# Engineering a nanobody against Helicobacter ClpS

The target is the ATP-dependent Clp protease adapter protein ClpS from Helicobacter.

Target sequence: MAFSSFDTSFESWTHTGTMLEEPKLYRVLLLNDDWTAMNFVTHILMEVFDKTSQEARAITLKVHNEGKGVCGIYPYDIAELKTQLVSQKAKEQGYPLRVITEELH

Starting nanobody, numbered sequentially: QVQLQESGGGLVQAGGSLRLSCAASGYTFSDYSMAWYRQAPGKEREFVAAIVVDGTATYADSVKGRFTISRDNAKNTVYLQMNSLKPEDTAVYYCAARRPSSEDDKLYWGQGTQVTVSS

Computed backbone of the complex, before any changes:
Amino acid sequence: MAFSSFDTSFESWTHTGTMLEEPKLYRVLLLNDDWTAMNFVTHILMEVFDKTSQEARAITLKVHNEGKGVCGIYPYDIAELKTQLVSQKAKEQGYPLRVITEELH
Amino acid sequence: QVQLQESGGGLVQAGGSLRLSCAASGYTFSDYSMAWYRQAPGKEREFVAAIVVDGTATYADSVKGRFTISRDNAKNTVYLQMNSLKPEDTAVYYCAARRPSSEDDKLYWGQGTQVTVSS
Repeated sequence: MAFSSFDTSFESWTHTGTMLEEPKLYRVLLLNDDWTAMNFVTHILMEVFDKTSQEARAITLKVHNEGKGVCGIYPYDIAELKTQLVSQKAKEQGYPLRVITEELH
Repeated sequence: QVQLQESGGGLVQAGGSLRLSCAASGYTFSDYSMAWYRQAPGKEREFVAAIVVDGTATYADSVKGRFTISRDNAKNTVYLQMNSLKPEDTAVYYCAARRPSSEDDKLYWGQGTQVTVSS
């Protein structure tokens, strides 16, 4: 039996009542402020977003040169947790680094 | 060697204004980004404002619209104009300098100037 865009995983839930939709994904972005140390941004990307040092340096340069950079793509709760953690770490070090969560569509 | 000296602190009534100055020496001032930080009793030092070499300014949310950072490269001085002061602005204010957006994390600090805002 074929279904449209909702696929067969929808049917696995209908016997017990609630229809579940796939979670929306969100990207976490760092925004450039020209004051926050580049080494701090690199460290955050490795510690919080599991980037390799090479990946973290590339994203850091993108933030510096283009004004923003994508840290990763996650479900809502994970994206918000990582956003809050980065904001906390930046505040602890006295940096004005801004981090935002943006719905991916 | 970079040397920074703040001045202009003092006692002011809530709603009042104060202008801080930070005189810099021992380096090419125009090559450095400058910032103000503050530390209230029992709290961590926090960012207030920064001005980078091209004159772009960034502010903490708590001071936006009330404080203005500026620089005068001819006088090697950075300023913080503080308007509409509140008791929660009471702190020691520190000037800071570093080279812009490098992998060098070195910050140079002044000795601080006390600002006290009374009700």

All structures and binding effects described here are computed predictions, not experimental observations.

## Trial 1: A97P and L107I

With A97P and L107I in CDR3, the nanobody is predicted to bind much more weakly than the starting design. Originally, binder L107 rests against target W35, which binder A97 only grazes. The variant has no reliable modelled pose. Proline may distort the base of the loop, or isoleucine may fit the tryptophan poorly. The starting design remains the current lead.

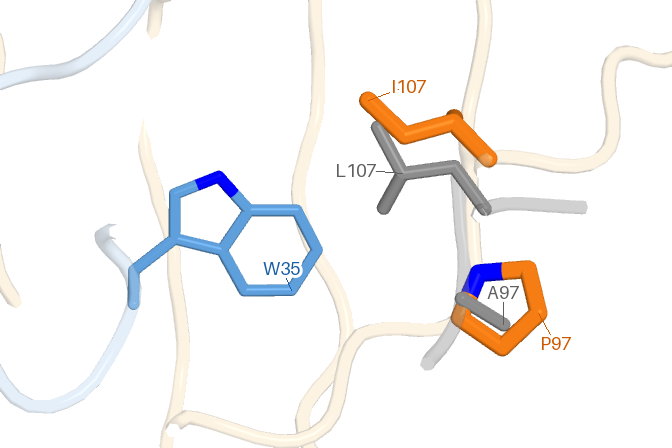
L107I and A97P overlaid on the earlier pose near target W35, with old side chains gray, new ones orange and target residues blue. Only one of the repeated predictions is pictured each time, with dashes for its possible hydrogen bonds; the text follows the consensus of the predictions, so the two can differ.

## Trial 2: V52Y, S101D and L107M

The combination V52Y, S101D and L107M is predicted to bind far more weakly. In the current lead, V52 in CDR2 lies against target D34, L107 meets target W35, and S101 has no stable partner. Tyrosine could crowd D34, but the variant cannot be placed confidently, so the cause is unresolved.

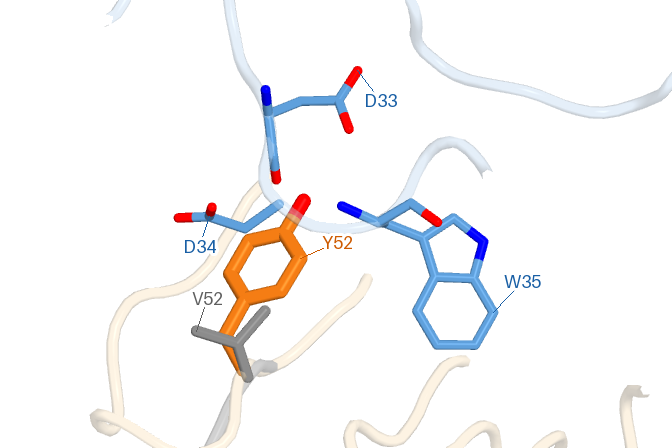
V52Y overlaid on the earlier pose beside target D33, D34 and W35.

## Trial 3: R98M and E103N

R98M and E103N give a nanobody expected to bind much more weakly. Before mutation, binder R98 hydrogen-bonds to the backbone of target W35 and touches W35 and A37, while the backbone of binder E103 bonds to target N39. No dependable pose emerges. Methionine cannot reproduce arginine's side-chain hydrogen bonds, which may contribute to the loss.

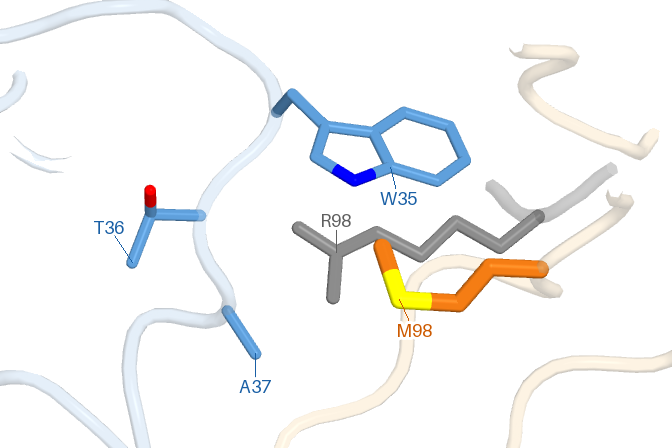
R98M beside target W35, T36 and A37.

## Trial 4: A35W, A50P and S101Q

A variant carrying A35W, A50P and S101Q is predicted to bind far more weakly. Binder A35 in CDR1 and A50 in CDR2 both sit against target W35. Their small side chains probably leave room for its ring, a space that added bulk or a proline-distorted strand could close. The new contacts are uncertain.

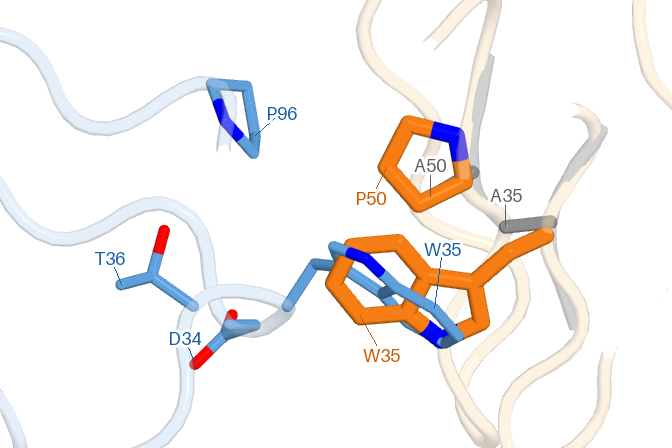
A35W and A50P overlaid on the earlier pose near target D34, W35, T36 and P96.

## Trial 5: S33F, A35D and S101R

After S33F, A35D and S101R, the nanobody is expected to bind much more weakly. Binder S33 and A35 originally contact target W35. Phenylalanine could obstruct that ring, and aspartate would put a charge against it, although no trustworthy pose confirms either idea. None of the mutations so far is kept.

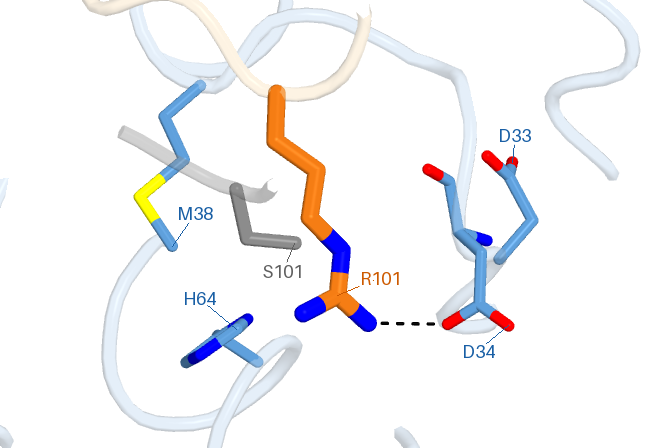
S101R with target D33, D34, M38 and H64.

## Trial 6: V52D and T58L

With V52D and T58L in CDR2, the nanobody is predicted to bind more tightly. Binder T58 contacts target P96, whereas the longer, nonpolar L58 also reaches target D33. Binder D52 trades valine's packing against target D34 for a nearby like charge, normally a penalty. Leucine is therefore the likelier source of the gain, though it is not tested alone. Both mutations enter the current lead.

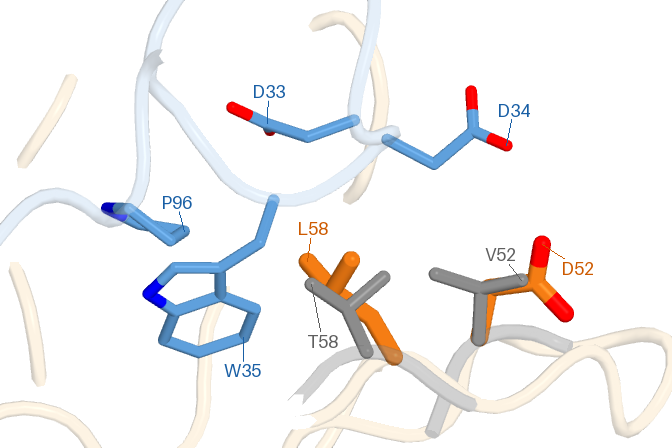
T58L and V52D beside target D33, D34, W35 and P96.

## Trial 7: S101G, E103P and L107Y

The CDR3 variant S101G, E103P and L107Y is predicted to bind far more weakly than the current lead. Beforehand, binder S101 brushes target H64, the backbone of binder E103 bonds to target N39, and binder L107 meets target W35. Proline restricts the backbone and lacks an amide hydrogen, so it may disrupt the loop. Without a reliable pose, no single mutation can be blamed.

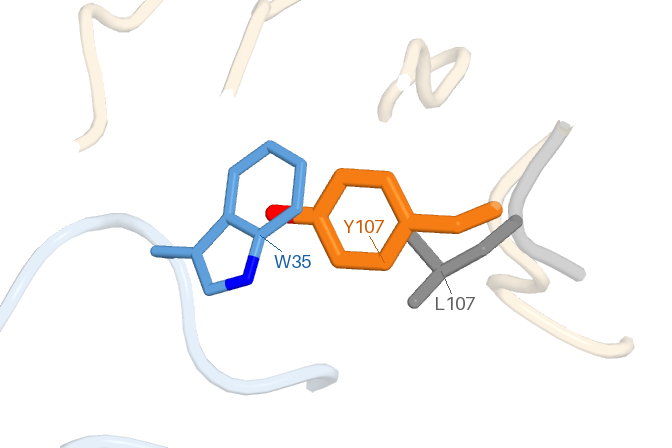
L107Y overlaid on the earlier pose beside target W35.

## Trial 8: S33K, R98Y and D104R

Carrying S33K, R98Y and D104R, the nanobody is expected to bind much more weakly. Binder S33 and R98 both contact target W35 in the current lead, and D104 just reaches target N39. The variant's placement is uncertain, but lysine may crowd the site, and tyrosine may miss arginine's hydrogen bond to the W35 backbone.

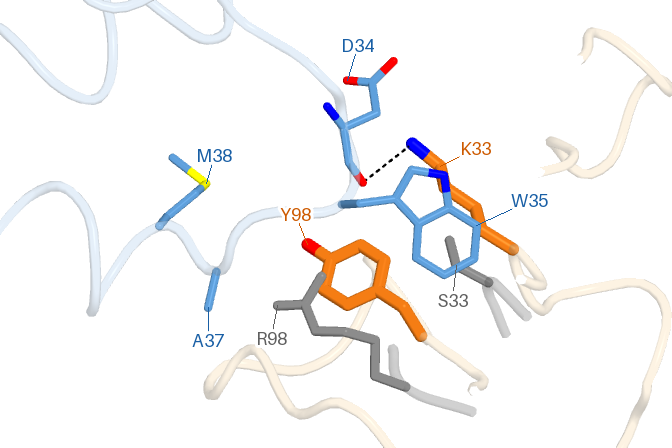
R98Y and S33K near target D34, W35, A37 and M38.

## Trial 9: M34F, A35I and D105V

M34F, A35I and D105V yield a design predicted to bind far more weakly. Target W35 originally lies against binder A35 and only skims M34, while binder D105 rests on target A37. No convincing pose results. A larger residue at binder position 35 again accompanies a large loss, suggesting limited space, though always alongside other mutations.

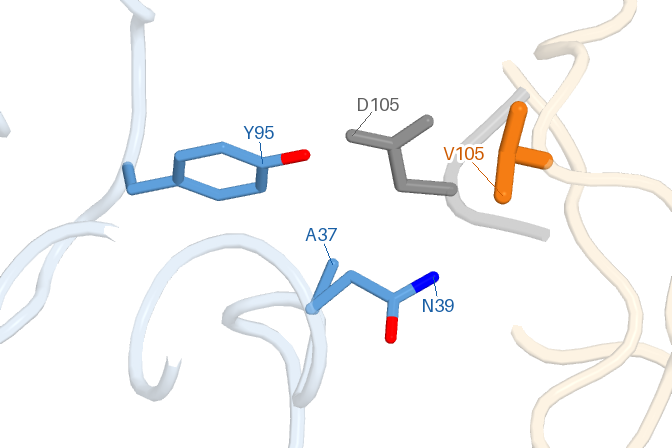
D105V overlaid on the earlier pose near target A37, N39 and Y95.

## Trial 10: S101R and D104P

With S101R and D104P, the nanobody is predicted to bind more weakly. Binder R101 loses serine's glancing contact with target H64, while P104 settles against target M38 in place of aspartate's light touch on N39. These contacts do not readily explain the loss, and neither mutation is kept.

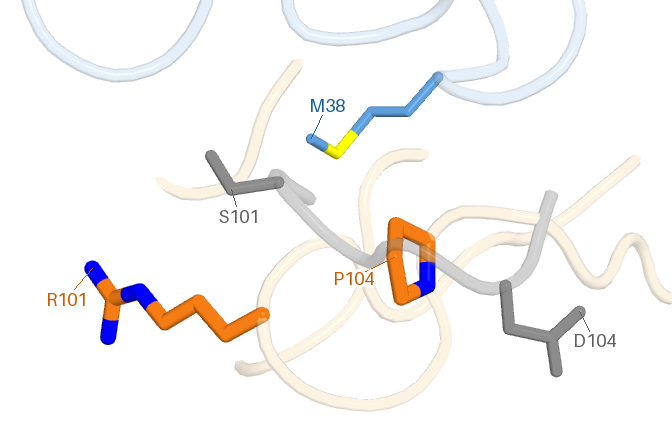
D104P and S101R near target M38, with the old binder overlaid on the new pose.

## Trial 11: D31L, V53S and L107Y

The combination D31L, V53S and L107Y is predicted to bind more tightly. Where binder L107 contacts only target W35, Y107 lies against W35 and A37 and hydrogen-bonds to both backbones. Tyrosine suits such a site because it pairs a broad ring with a hydroxyl group. Binder L31 has no stable partner and S53 merely grazes target D34, so Y107 plausibly drives the gain. This also points to its companion mutations as the problem in trial 7.

Elsewhere, binder S33 and F47 shift from target W35 to D34 and G94, respectively. Binder D52 gains packing against target D34, and binder R98 loses its bond to the W35 backbone. All three mutations join the current lead.

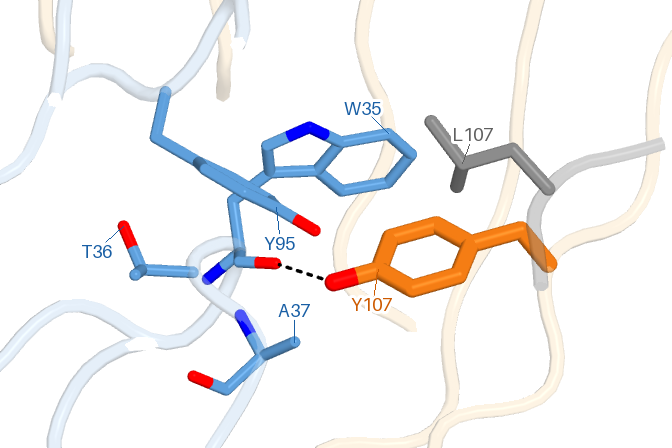
L107Y beside target W35, T36, A37 and Y95.

## Trial 12: S33K, A97W and R98W

After S33K, A97W and R98W, the design is expected to bind much more weakly. In the current lead, S33 contacts target D34, A97 skims target W35, and R98 bonds to the D34 backbone while lying against W35. The bulky replacements may overfill this region, although their contacts cannot be modelled confidently.

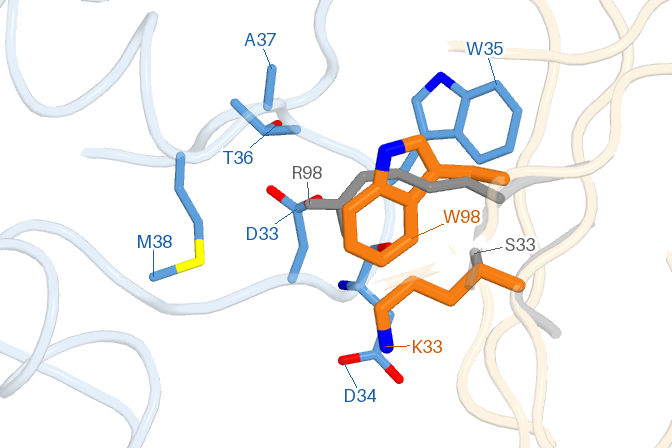
R98W and S33K overlaid on the earlier pose along target D33 through M38.

## Trial 13: A96F, D105Y and Y107D

A variant with A96F, D105Y and Y107D is predicted to bind far more weakly. Before mutation, binder A96 touches target W35, D105 rests on target A37 and bonds to the M38 and N39 backbones, and Y107 holds target W35 and A37. No reliable pose remains. Aspartate suits backbone amides and tyrosine suits ring packing, so exchanging them may sacrifice both roles.

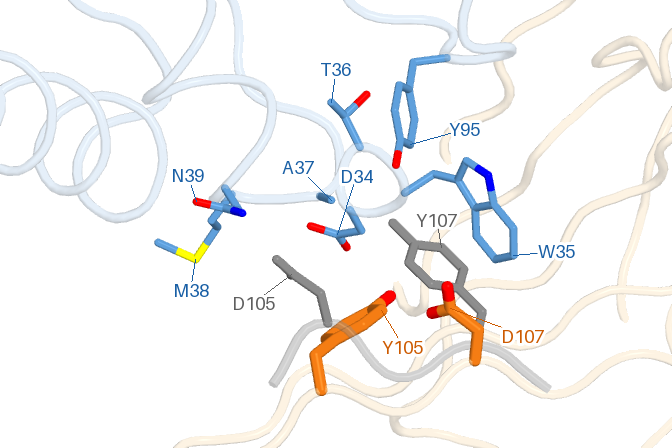
D105Y and Y107D overlaid on the earlier pose near target D34 through N39 and Y95.

## Trial 14: S33D and L58Y

With S33D and L58Y, the nanobody is expected to bind much more weakly. Binder S33 adjoins target D34, so aspartate there could be repelled. Binder L58 fits against target D33, P96 and R98, where tyrosine may be too large. The uncertain pose leaves both explanations open.

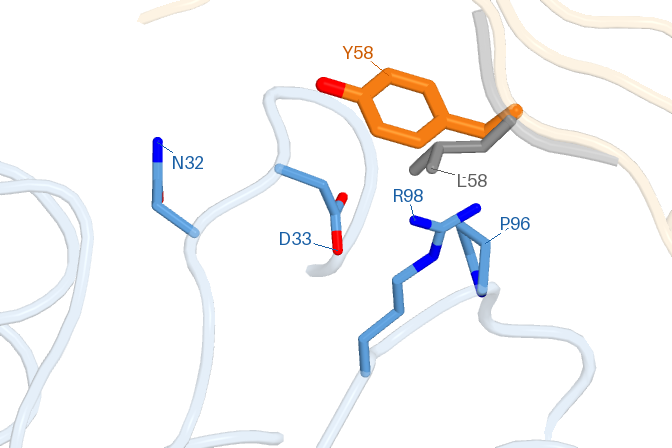
L58Y overlaid on the earlier pose near target N32, D33, P96 and R98.

## Trial 15: D54R, A57T and S101G

D54R, A57T and S101G produce a design predicted to bind more tightly. Binder D54 has no stable partner, but R54 forms a salt bridge with target D34. Binder T57 makes no lasting contact and G101 only brushes target M38 and H64, making the charge reversal the likeliest explanation.

Binder S33 also exchanges packing on target D34 for a bond to its backbone and returns to W35, and binder R98 regains its W35 backbone bond. Binder F47 and A50 lose contact with target G94 and W35, respectively. All three mutations pass into the current lead.

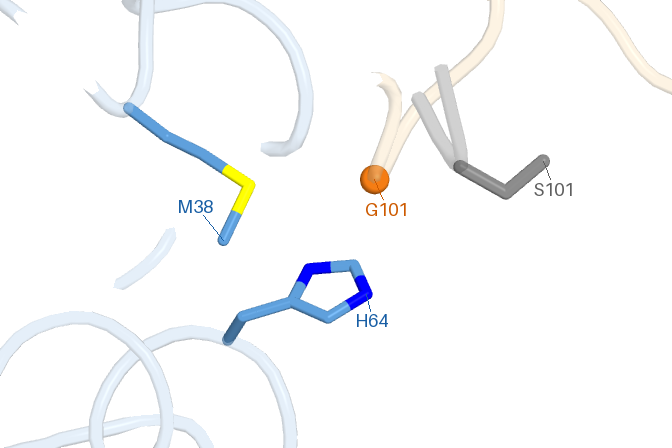
S101G near target M38 and H64.

## Trial 16: S33T, A96M and G101D

Bearing S33T, A96M and G101D, the nanobody is predicted to bind far more weakly. The small binder residues S33 and A96 originally border target W35, with S33 also bonding to the D34 backbone, and G101 grazes target M38 and H64. Every replacement adds bulk, so crowding is plausible, but there is no dependable pose to show it.

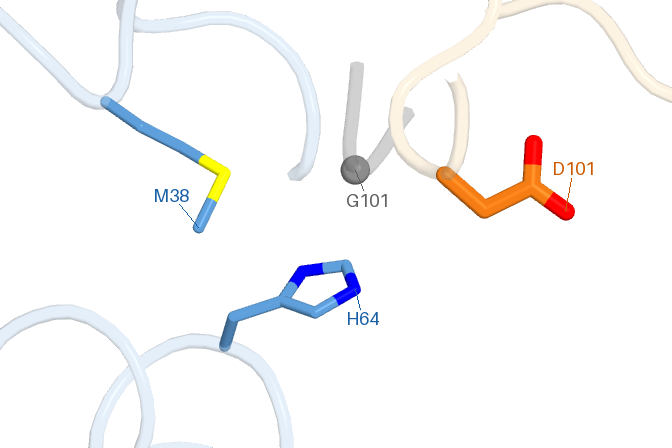
G101D overlaid on the earlier pose near target M38 and H64.

## Trial 17: R54N, L58T and P100R

The variant R54N, L58T and P100R is expected to bind more weakly. Binder N54 loses the salt bridge to target D34, while R100 forms one in place of proline's packing. Binder T58 retains only a light touch on target P96, and binder R98 loses its bond to the target W35 backbone. The relocated salt bridge apparently cannot offset these losses.

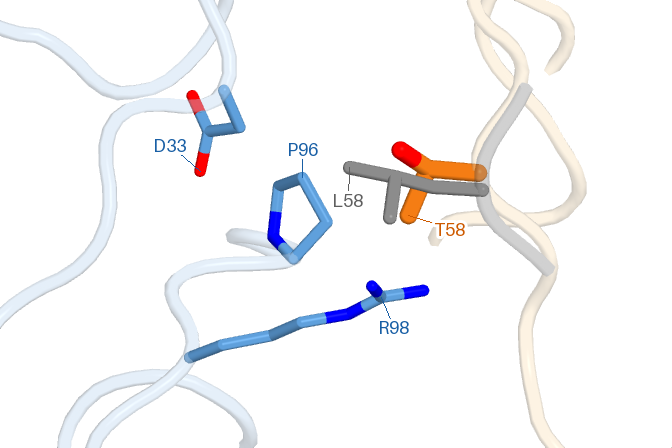
L58T beside target D33, P96 and R98.

## Trial 18: R54S, R98K and Y107I

With R54S, R98K and Y107I, the design is predicted to bind much more weakly. Binder K98 preserves arginine's contacts with target W35, but S54 loses the salt bridge to target D34. Binder I107 still touches W35 yet gives up target A37 and tyrosine's hydrogen bonds.

Although binder F47 regains target W35, binder S33 and P100 lose interactions with target D34, and L58 loses target R98. The missing polar interactions probably account for much of the decline, and the current lead stands.

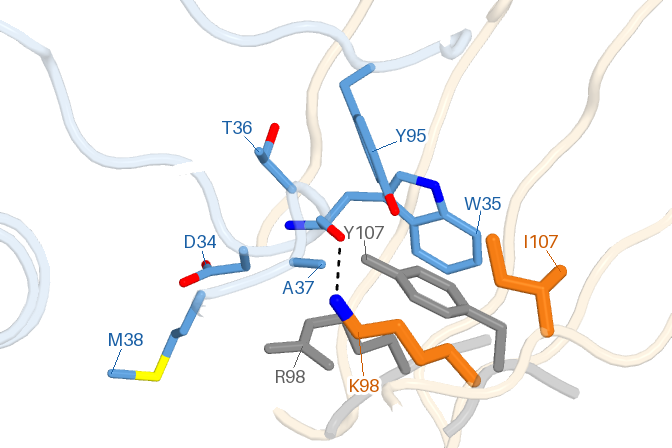
R98K and Y107I near target D34 through M38 and Y95.

## What the predictions favor

The best design comes from trial 15 and carries D31L, V52D, V53S, D54R, A57T, T58L, S101G and L107Y. It has a confidently modelled interface and is predicted to bind far more tightly than the starting nanobody.

Final sequence: QVQLQESGGGLVQAGGSLRLSCAASGYTFSLYSMAWYRQAPGKEREFVAAIDSRGTTLYADSVKGRFTISRDNAKNTVYLQMNSLKPEDTAVYYCAARRPGSEDDKYYWGQGTQVTVSS

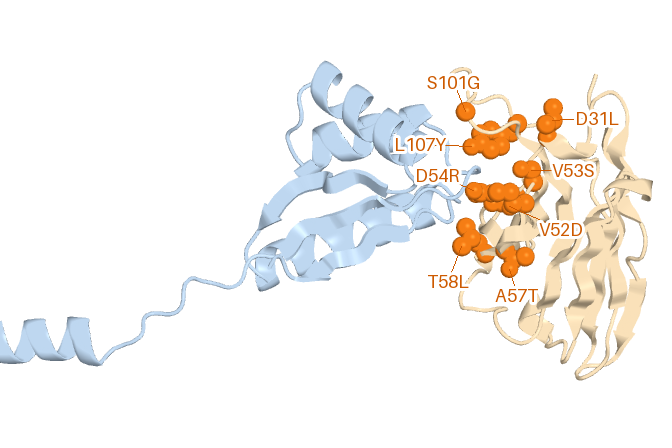
The final complex, with the target pale blue, the binder pale orange and side chains that differ from the start as orange spheres.

The predictions favor a binder that surrounds target W35, with small residues at binder positions 33, 35 and 96. Binder Y37, R98 and Y107 each combine packing against that tryptophan with a hydrogen bond, while binder D105 engages target A37 and N39. In CDR2, the models prefer arginine at 54 to pair with target D34, and leucine at 58 to cover target D33, P96 and R98. Framework F47 also supports target P96.

The predictions argue against bulk or charge at the small positions, aromatic replacements for binder R98, and new prolines in CDR3. Because every trial combines mutations, these preferences are inferred from patterns and are not isolated effects.